# Designing a minibinder for HICA

Our target is the HICA protein, with this sequence: MTVFKSRKVVSSLKRKGFVEEPRDHMTYTLCDEDGKLTTIWTKVSHNGQDINKYLIKQMSNQTRLSKEDFEDLINCPLSKEMYYKKLRDKGLL

We start from this 86-residue minibinder: QLKKIKMSFYKDPETGKWILEARIEKNTLKILEGSKEFLKKELAYQLSDEENIEFLYSRLMGSNDPKGIKAFRKEMEKAVKKLKKQ

Backbone model:
Amino acid sequence: MTVFKSRKVVSSLKRKGFVEEPRDHMTYTLCDEDGKLTTIWTKVSHNGQDINKYLIKQMSNQTRLSKEDFEDLINCPLSKEMYYKKLRDKGLL
Amino acid sequence: QLKKIKMSFYKDPETGKWILEARIEKNTLKILEGSKEFLKKELAYQLSDEENIEFLYSRLMGSNDPKGIKAFRKEMEKAVKKLKKQ
């Protein structure tokens, strides 16, 4: 059963084009290739809670990825460029 | 004083893509672009969770006014109806 440390998820999101904004939760909004913020966003709790299977599914939906592709985004095989391409192919960019 | 948000739905003649924009006075936010099918699906996603509506509204307005968020939700629901008429 896959569980991510919050710290790993956050650092991966930042590397993959997400911009951090503190709100009620820490929010991560995807920045497009022109440097503009998009409507694609996800969140992580402030308390450093582990990202369990239910949160992984939620975050995969919010990032518009399958669960497997989201796990690859976090674990590195899915690069920022590959992610942008998937989003462009879906019409989200 | 509440500023009125207007939603515009149109086809870009140069790209052939449909565009959904939110506009308040001189500011605009392109919310979605793509096929009609994509816009229907994605707009349904945005409406499925109040946090999505609040996020989009705060991006456009810079505030979290509950009355404004409620009005914005209604505008998005109108856009869904327009898309379904197509």

Every structure and outcome here is computed rather than measured, with the effect of each change inferred from how a prediction rates the interface.

## 1. Position 33

We begin with E to R at binder position 33, and this mutant is predicted to bind about as strongly as the parent sequence. The residue sits on the binder's third strand and only grazes the target's G91 and L93, before and after. With so little contact, reversing the charge apparently matters little here. We keep the parent sequence.

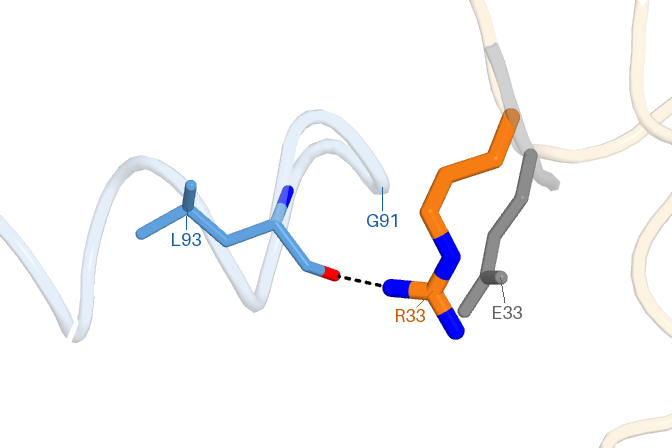
E to R at position 33 near the target's G91 and L93, with the old side chain in gray, the new one in orange and target residues in blue. Dashes in these pictures mark polar contacts in a single prediction; the discussion ignores those that don't recur across predictions.

## 2. Position 59

Next we evaluate R to F at position 59, and predicted binding is weaker than for the parent sequence. On the binder's second helix, R59 forms a salt bridge with the target's E21 and rests against its L37, though it also lies near the target's positive R23. Phenylalanine removes that possible repulsion, but it cannot pair with E21, which probably costs more. The mutant has no reliably modelled position on the target, and we leave it behind.

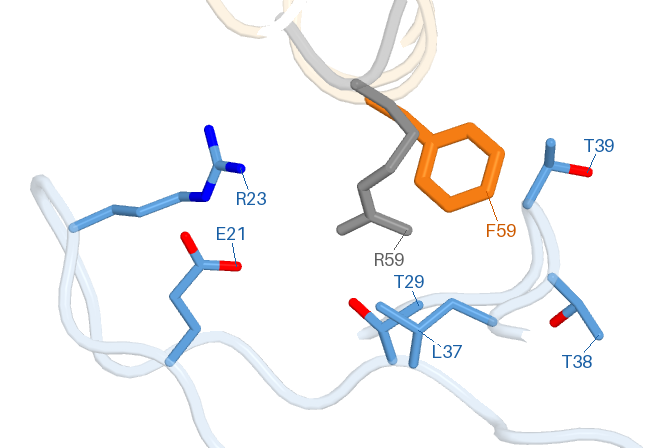
R to F at position 59, with target residues including E21, R23 and L37.

## 3. Position 51

Once we change E to Q at position 51, the predicted interaction is about the same. The binder's E51, also on the second helix, lies against the target's W41 and makes a salt bridge with its K43. Glutamine keeps the W41 contact and offers K43 a hydrogen bond instead, so a neutral polar partner seems to be enough. We stay with E51.

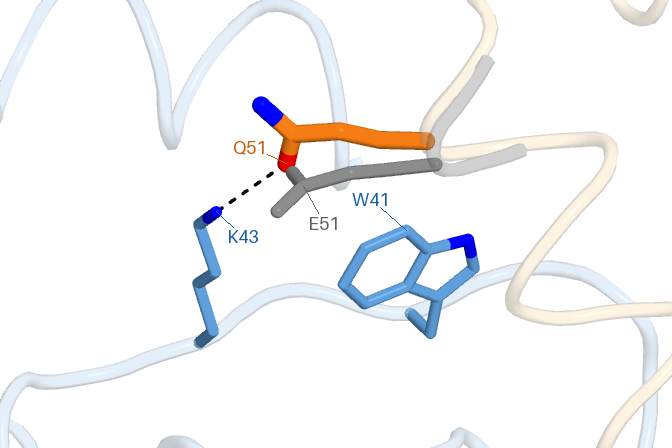
E to Q at position 51, beside the target's W41 and K43.

## 4. Positions 45 and 55

With Y to L at position 45 and F to M at position 55, predicted binding comes out weaker. In the parent sequence, Y45 on the first helix leans on the target's R64, while F55 on the second covers the target's T29 and W41. The mutant gives up both flat aromatic surfaces and has no trustworthy placement. We cannot divide the blame, and we keep neither change.

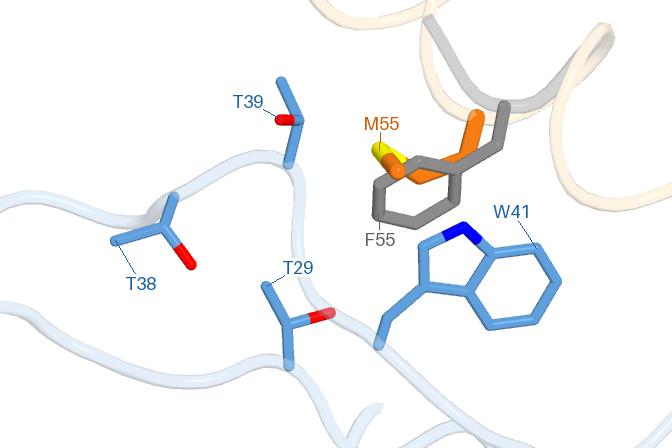
F to M at position 55, with the target's T29, T38, T39 and W41.

## 5. Position 45

Now take Y to I at position 45 alone, which appears in the prediction to bind less strongly than the parent sequence. A ring can lie along an arginine side chain, and the shorter, branched isoleucine is probably a poor match for the target's R64. The complex is too uncertain to show new contacts. Y45 stays.

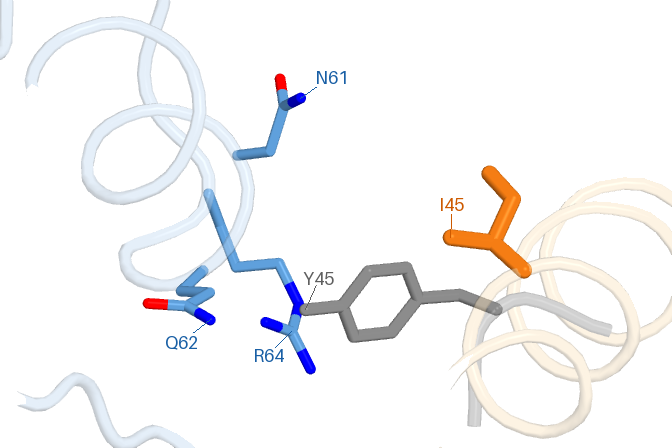
Y to I at position 45, near the target's N61, Q62 and R64.

## 6. Position 42

We evaluate E to Y at position 42, and this binder is expected to bind more weakly. E42, on the binder's first helix, forms a salt bridge with the target's R64 and touches its L92. Tyrosine offers plenty of surface but no negative charge, and no dependable binding arrangement emerges. The missing salt bridge is the likely reason, so we keep E42.

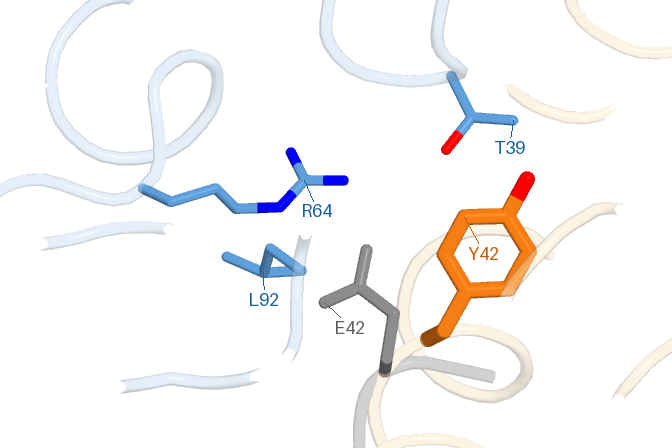
E to Y at position 42, laid onto the earlier design's pose, with the target's T39, R64 and L92.

## 7. Position 42

Once we change E to R at the same position, the predicted interaction is undermined. This would put a positive charge where the binder's glutamate paired with the target's R64, and again the mutant cannot be placed with confidence. Both replacements suggest that this spot wants an acid. The parent sequence stands.

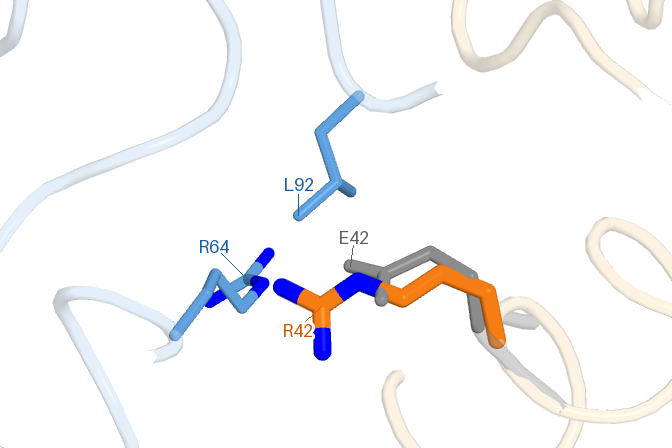
E to R at position 42, laid onto the earlier design's pose, with the target's R64 and L92.

## 8. Positions 51 and 55

With E to L at position 51 and F to Y at position 55, modelled binding is weaker than for the parent sequence. Leucine has no polar group for the target's K43, and tyrosine adds a hydroxyl to the ring beside the target's T29 and W41. Either could be responsible, and the uncertain structure cannot tell us which. We drop both.

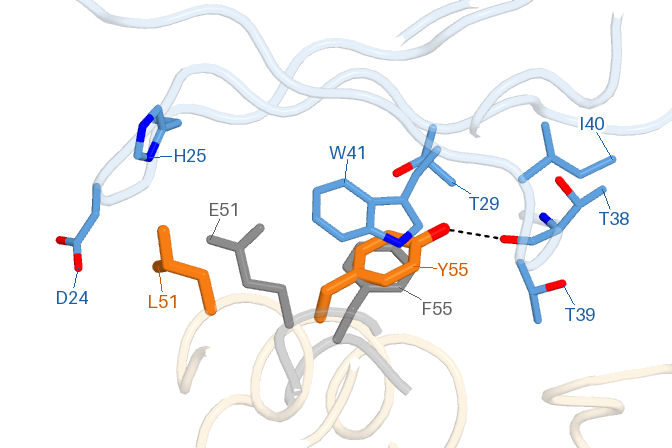
E to L at position 51 and F to Y at position 55, with target residues including T29, T39 and W41.

## 9. Position 58

Our next mutant, S to W at position 58, is predicted to bind more strongly than the parent sequence. On the binder's second helix, the small S58 makes a hydrogen bond to the target's R23. Tryptophan trades that bond for packing against both R23 and E21 of the target. Remember that long charged side chains also have nonpolar stems, which a broad ring can plausibly cover. This mutant becomes the parent sequence.

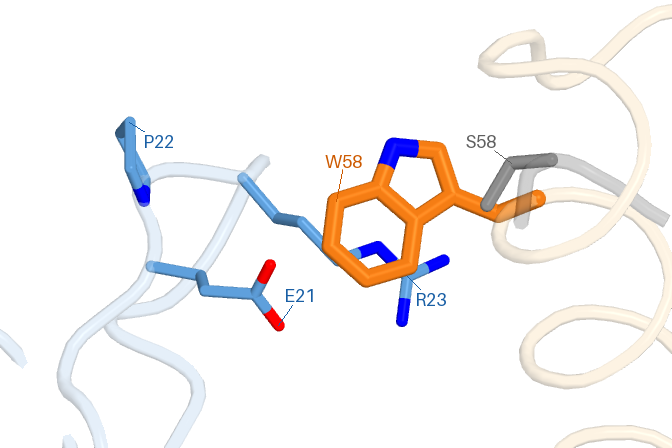
S to W at position 58, with the target's E21, P22 and R23.

## 10. Positions 38 and 42

We evaluate F to L at position 38 together with E to R at position 42, and predicted binding is far weaker. F38, on the binder's first helix, sits against the target's G91 and L92, while E42 holds its R64. The mutant has no credible placement. The charge reversal has already hurt on its own, so it is our suspect, but this pair cannot tell us what leucine does. Neither change is kept.

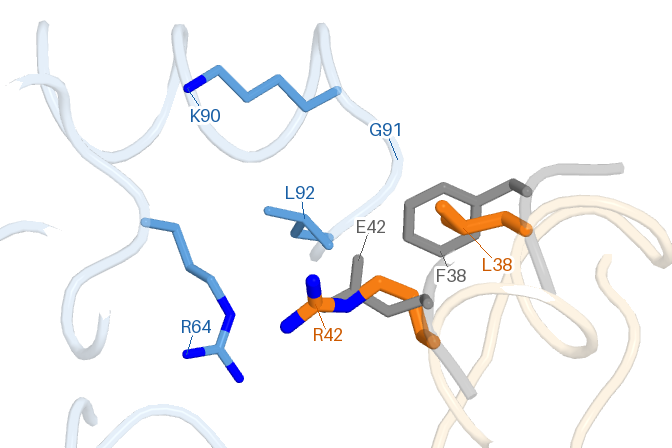
F to L at position 38 and E to R at position 42, with the target's R64, K90, G91 and L92.

## 11. Positions 45 and 59

Once we change Y to F at position 45 and R to I at position 59, the predicted interaction is severely undermined, with no reliable structure to inspect. Phenylalanine retains a ring for the target's R64. Isoleucine, however, can make neither R59's salt bridge to the target's E21 nor the hydrogen bond it now has with the target's T29. That looks like the greater loss, though the changes are not separated. We discard the pair.

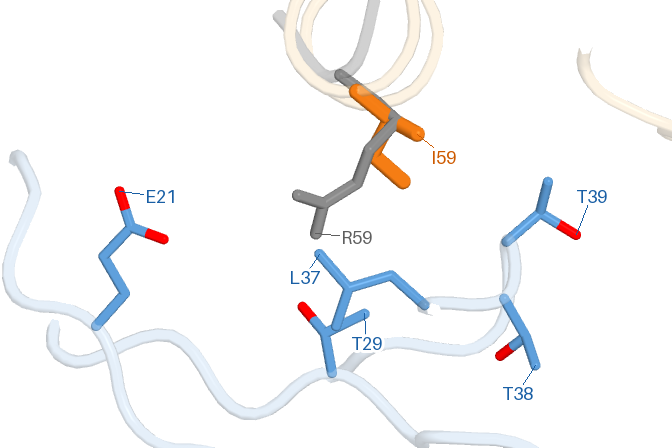
R to I at position 59, with target residues including E21, T29 and L37.

## 12. Position 41

With K to N at binder position 41, computed binding comes out about equal to that of the parent sequence. This position shares the first helix with several contact residues, yet neither side chain has a lasting contact with the target. We keep K41.

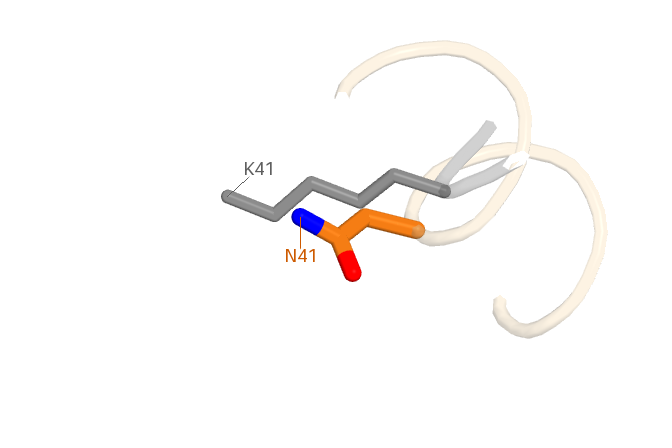
K to N at position 41, with no target residue close enough to be drawn.

## 13. Positions 45 and 64

Now we combine Y to F at position 45 with N to E at position 64, and the model suggests stronger binding than for the parent sequence. F45 lies against the target's R64 just as tyrosine did. In a binder loop, N64 only brushed the target's R23 and D24, whereas E64 forms a salt bridge with R23, despite the negative D24 nearby.

Elsewhere, the binder's E51 gains a hydrogen bond to the target's Q58, its F55 reaches the target's T27, and its R59 loses touch with the target's L37. The new salt bridge is a tempting explanation, but neither change is tested alone. Both enter the parent sequence.

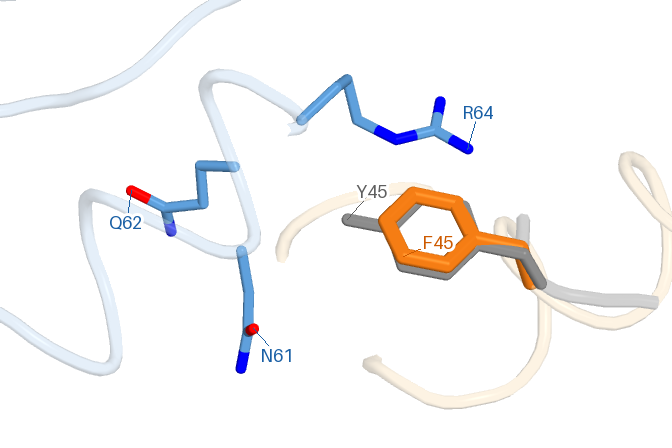
Y to F at position 45, near the target's N61, Q62 and R64.

## 14. Position 38

We evaluate F to L at position 38 by itself, and this binder is predicted to bind far more strongly. Leucine keeps the contact with the target's G91 but gives up its L92. Meanwhile the binder's third strand engages: L32 takes over L92, L29 packs against the target's T39, and I31 makes a backbone hydrogen bond to that same threonine.

The smaller side chain may leave room for the strand to settle against the target. This also supports our suspicion of R42 in mutant 10, although the background has since changed. We carry L38 forward.

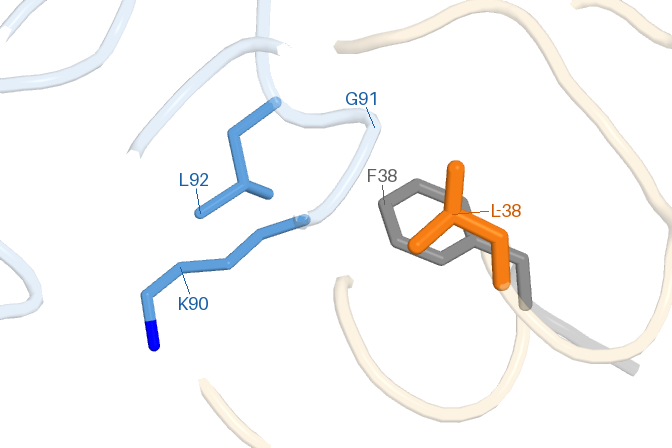
F to L at position 38, with the target's K90, G91 and L92.

## 15. Position 33

Once we make E to R at position 33 in the current parent sequence, the predicted interaction weakens. The residue itself still makes only glancing contact, now with the target's L93 as well as G91. Around it, the binder's L32 loses the target's L92, and its F55 loses the target's T39. In exchange, binder residues L38 and E42 pick up L92, binder K17 hydrogen-bonds to the backbone of L93, and binder E64 moves clear of the target's D24.

These mixed shifts do not clearly explain the result. Perhaps a change that was harmless earlier matters now that the strand is engaged. We keep E33.

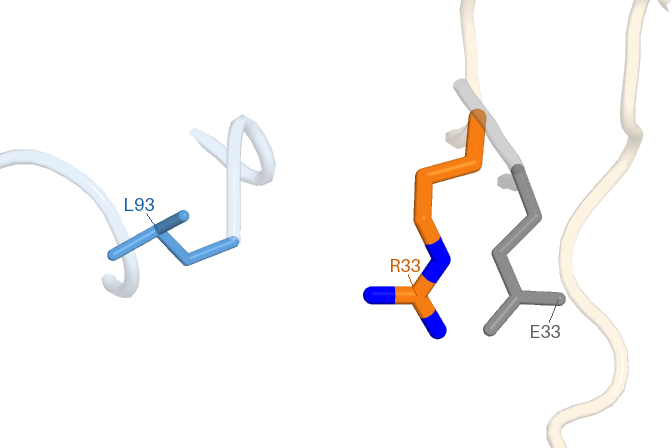
E to R at position 33, near the target's L93.

## 16. Position 51

With E to I at position 51, predicted binding comes out far weaker than for the parent sequence. Isoleucine still lies against the target's W41 and also touches its K43, but the salt bridge is gone. Recall that glutamine, which could hydrogen-bond to K43, was tolerated in an earlier background. The lysine seems to need a polar partner, so E51 stays.

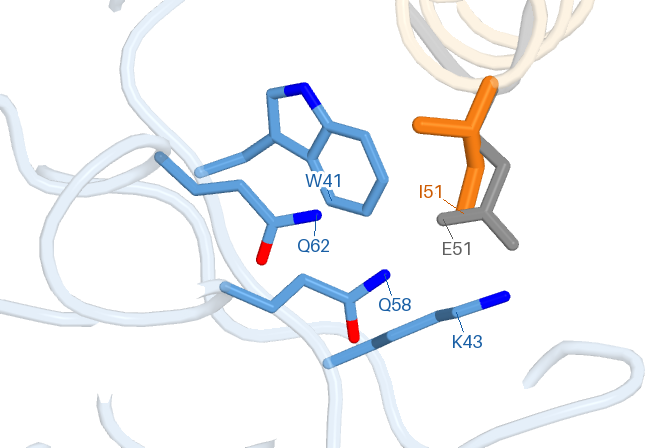
E to I at position 51, with the target's W41, K43, Q58 and Q62.

## What this target wants

Our best design is mutant 14, which carries F to L at position 38, Y to F at 45, S to W at 58 and N to E at 64. Its interface is modelled with confidence, and it is predicted to bind far more strongly than the starting design.

Here is its sequence: QLKKIKMSFYKDPETGKWILEARIEKNTLKILEGSKELLKKELAFQLSDEENIEFLYWRLMGSEDPKGIKAFRKEMEKAVKKLKKQ

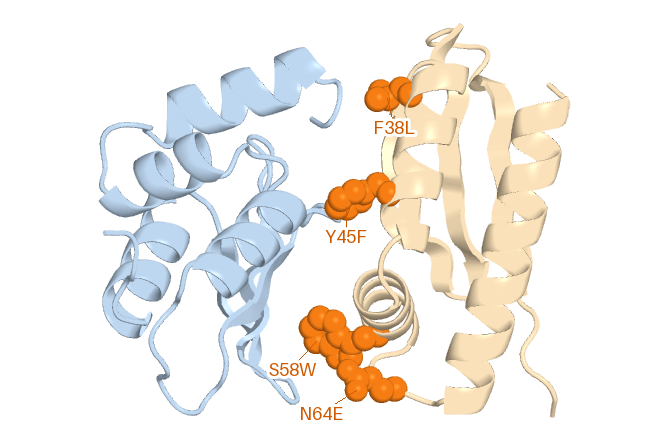
The whole final complex, with the target in pale blue, the binder in pale orange and the side chains that differ from the start as orange spheres.

The predictions favor matching the target's charges: binder E42 for target R64, binder R59 for target E21, and a polar residue, E or Q, at binder position 51 for target K43. Binder E64 pairs with target R23, though its separate contribution is unknown.

They also favor rings at binder position 45, against the target's N61 and R64, and at 58, over its E21 and R23. Binder F55 covers the target's T27, T39 and W41, with binder L56 also on T39. Both replacements of F55 fared worse, though only alongside other changes. At binder position 38, leucine is preferred to phenylalanine, apparently letting the binder's L29, I31 and L32 meet the target's T39 and L92.

Finally, the predictions argue against removing or reversing the charge at binder position 42, putting hydrophobic residues at 51 or 59, replacing the ring at 45 with an aliphatic side chain, and placing arginine at 33 once that strand lies against the target.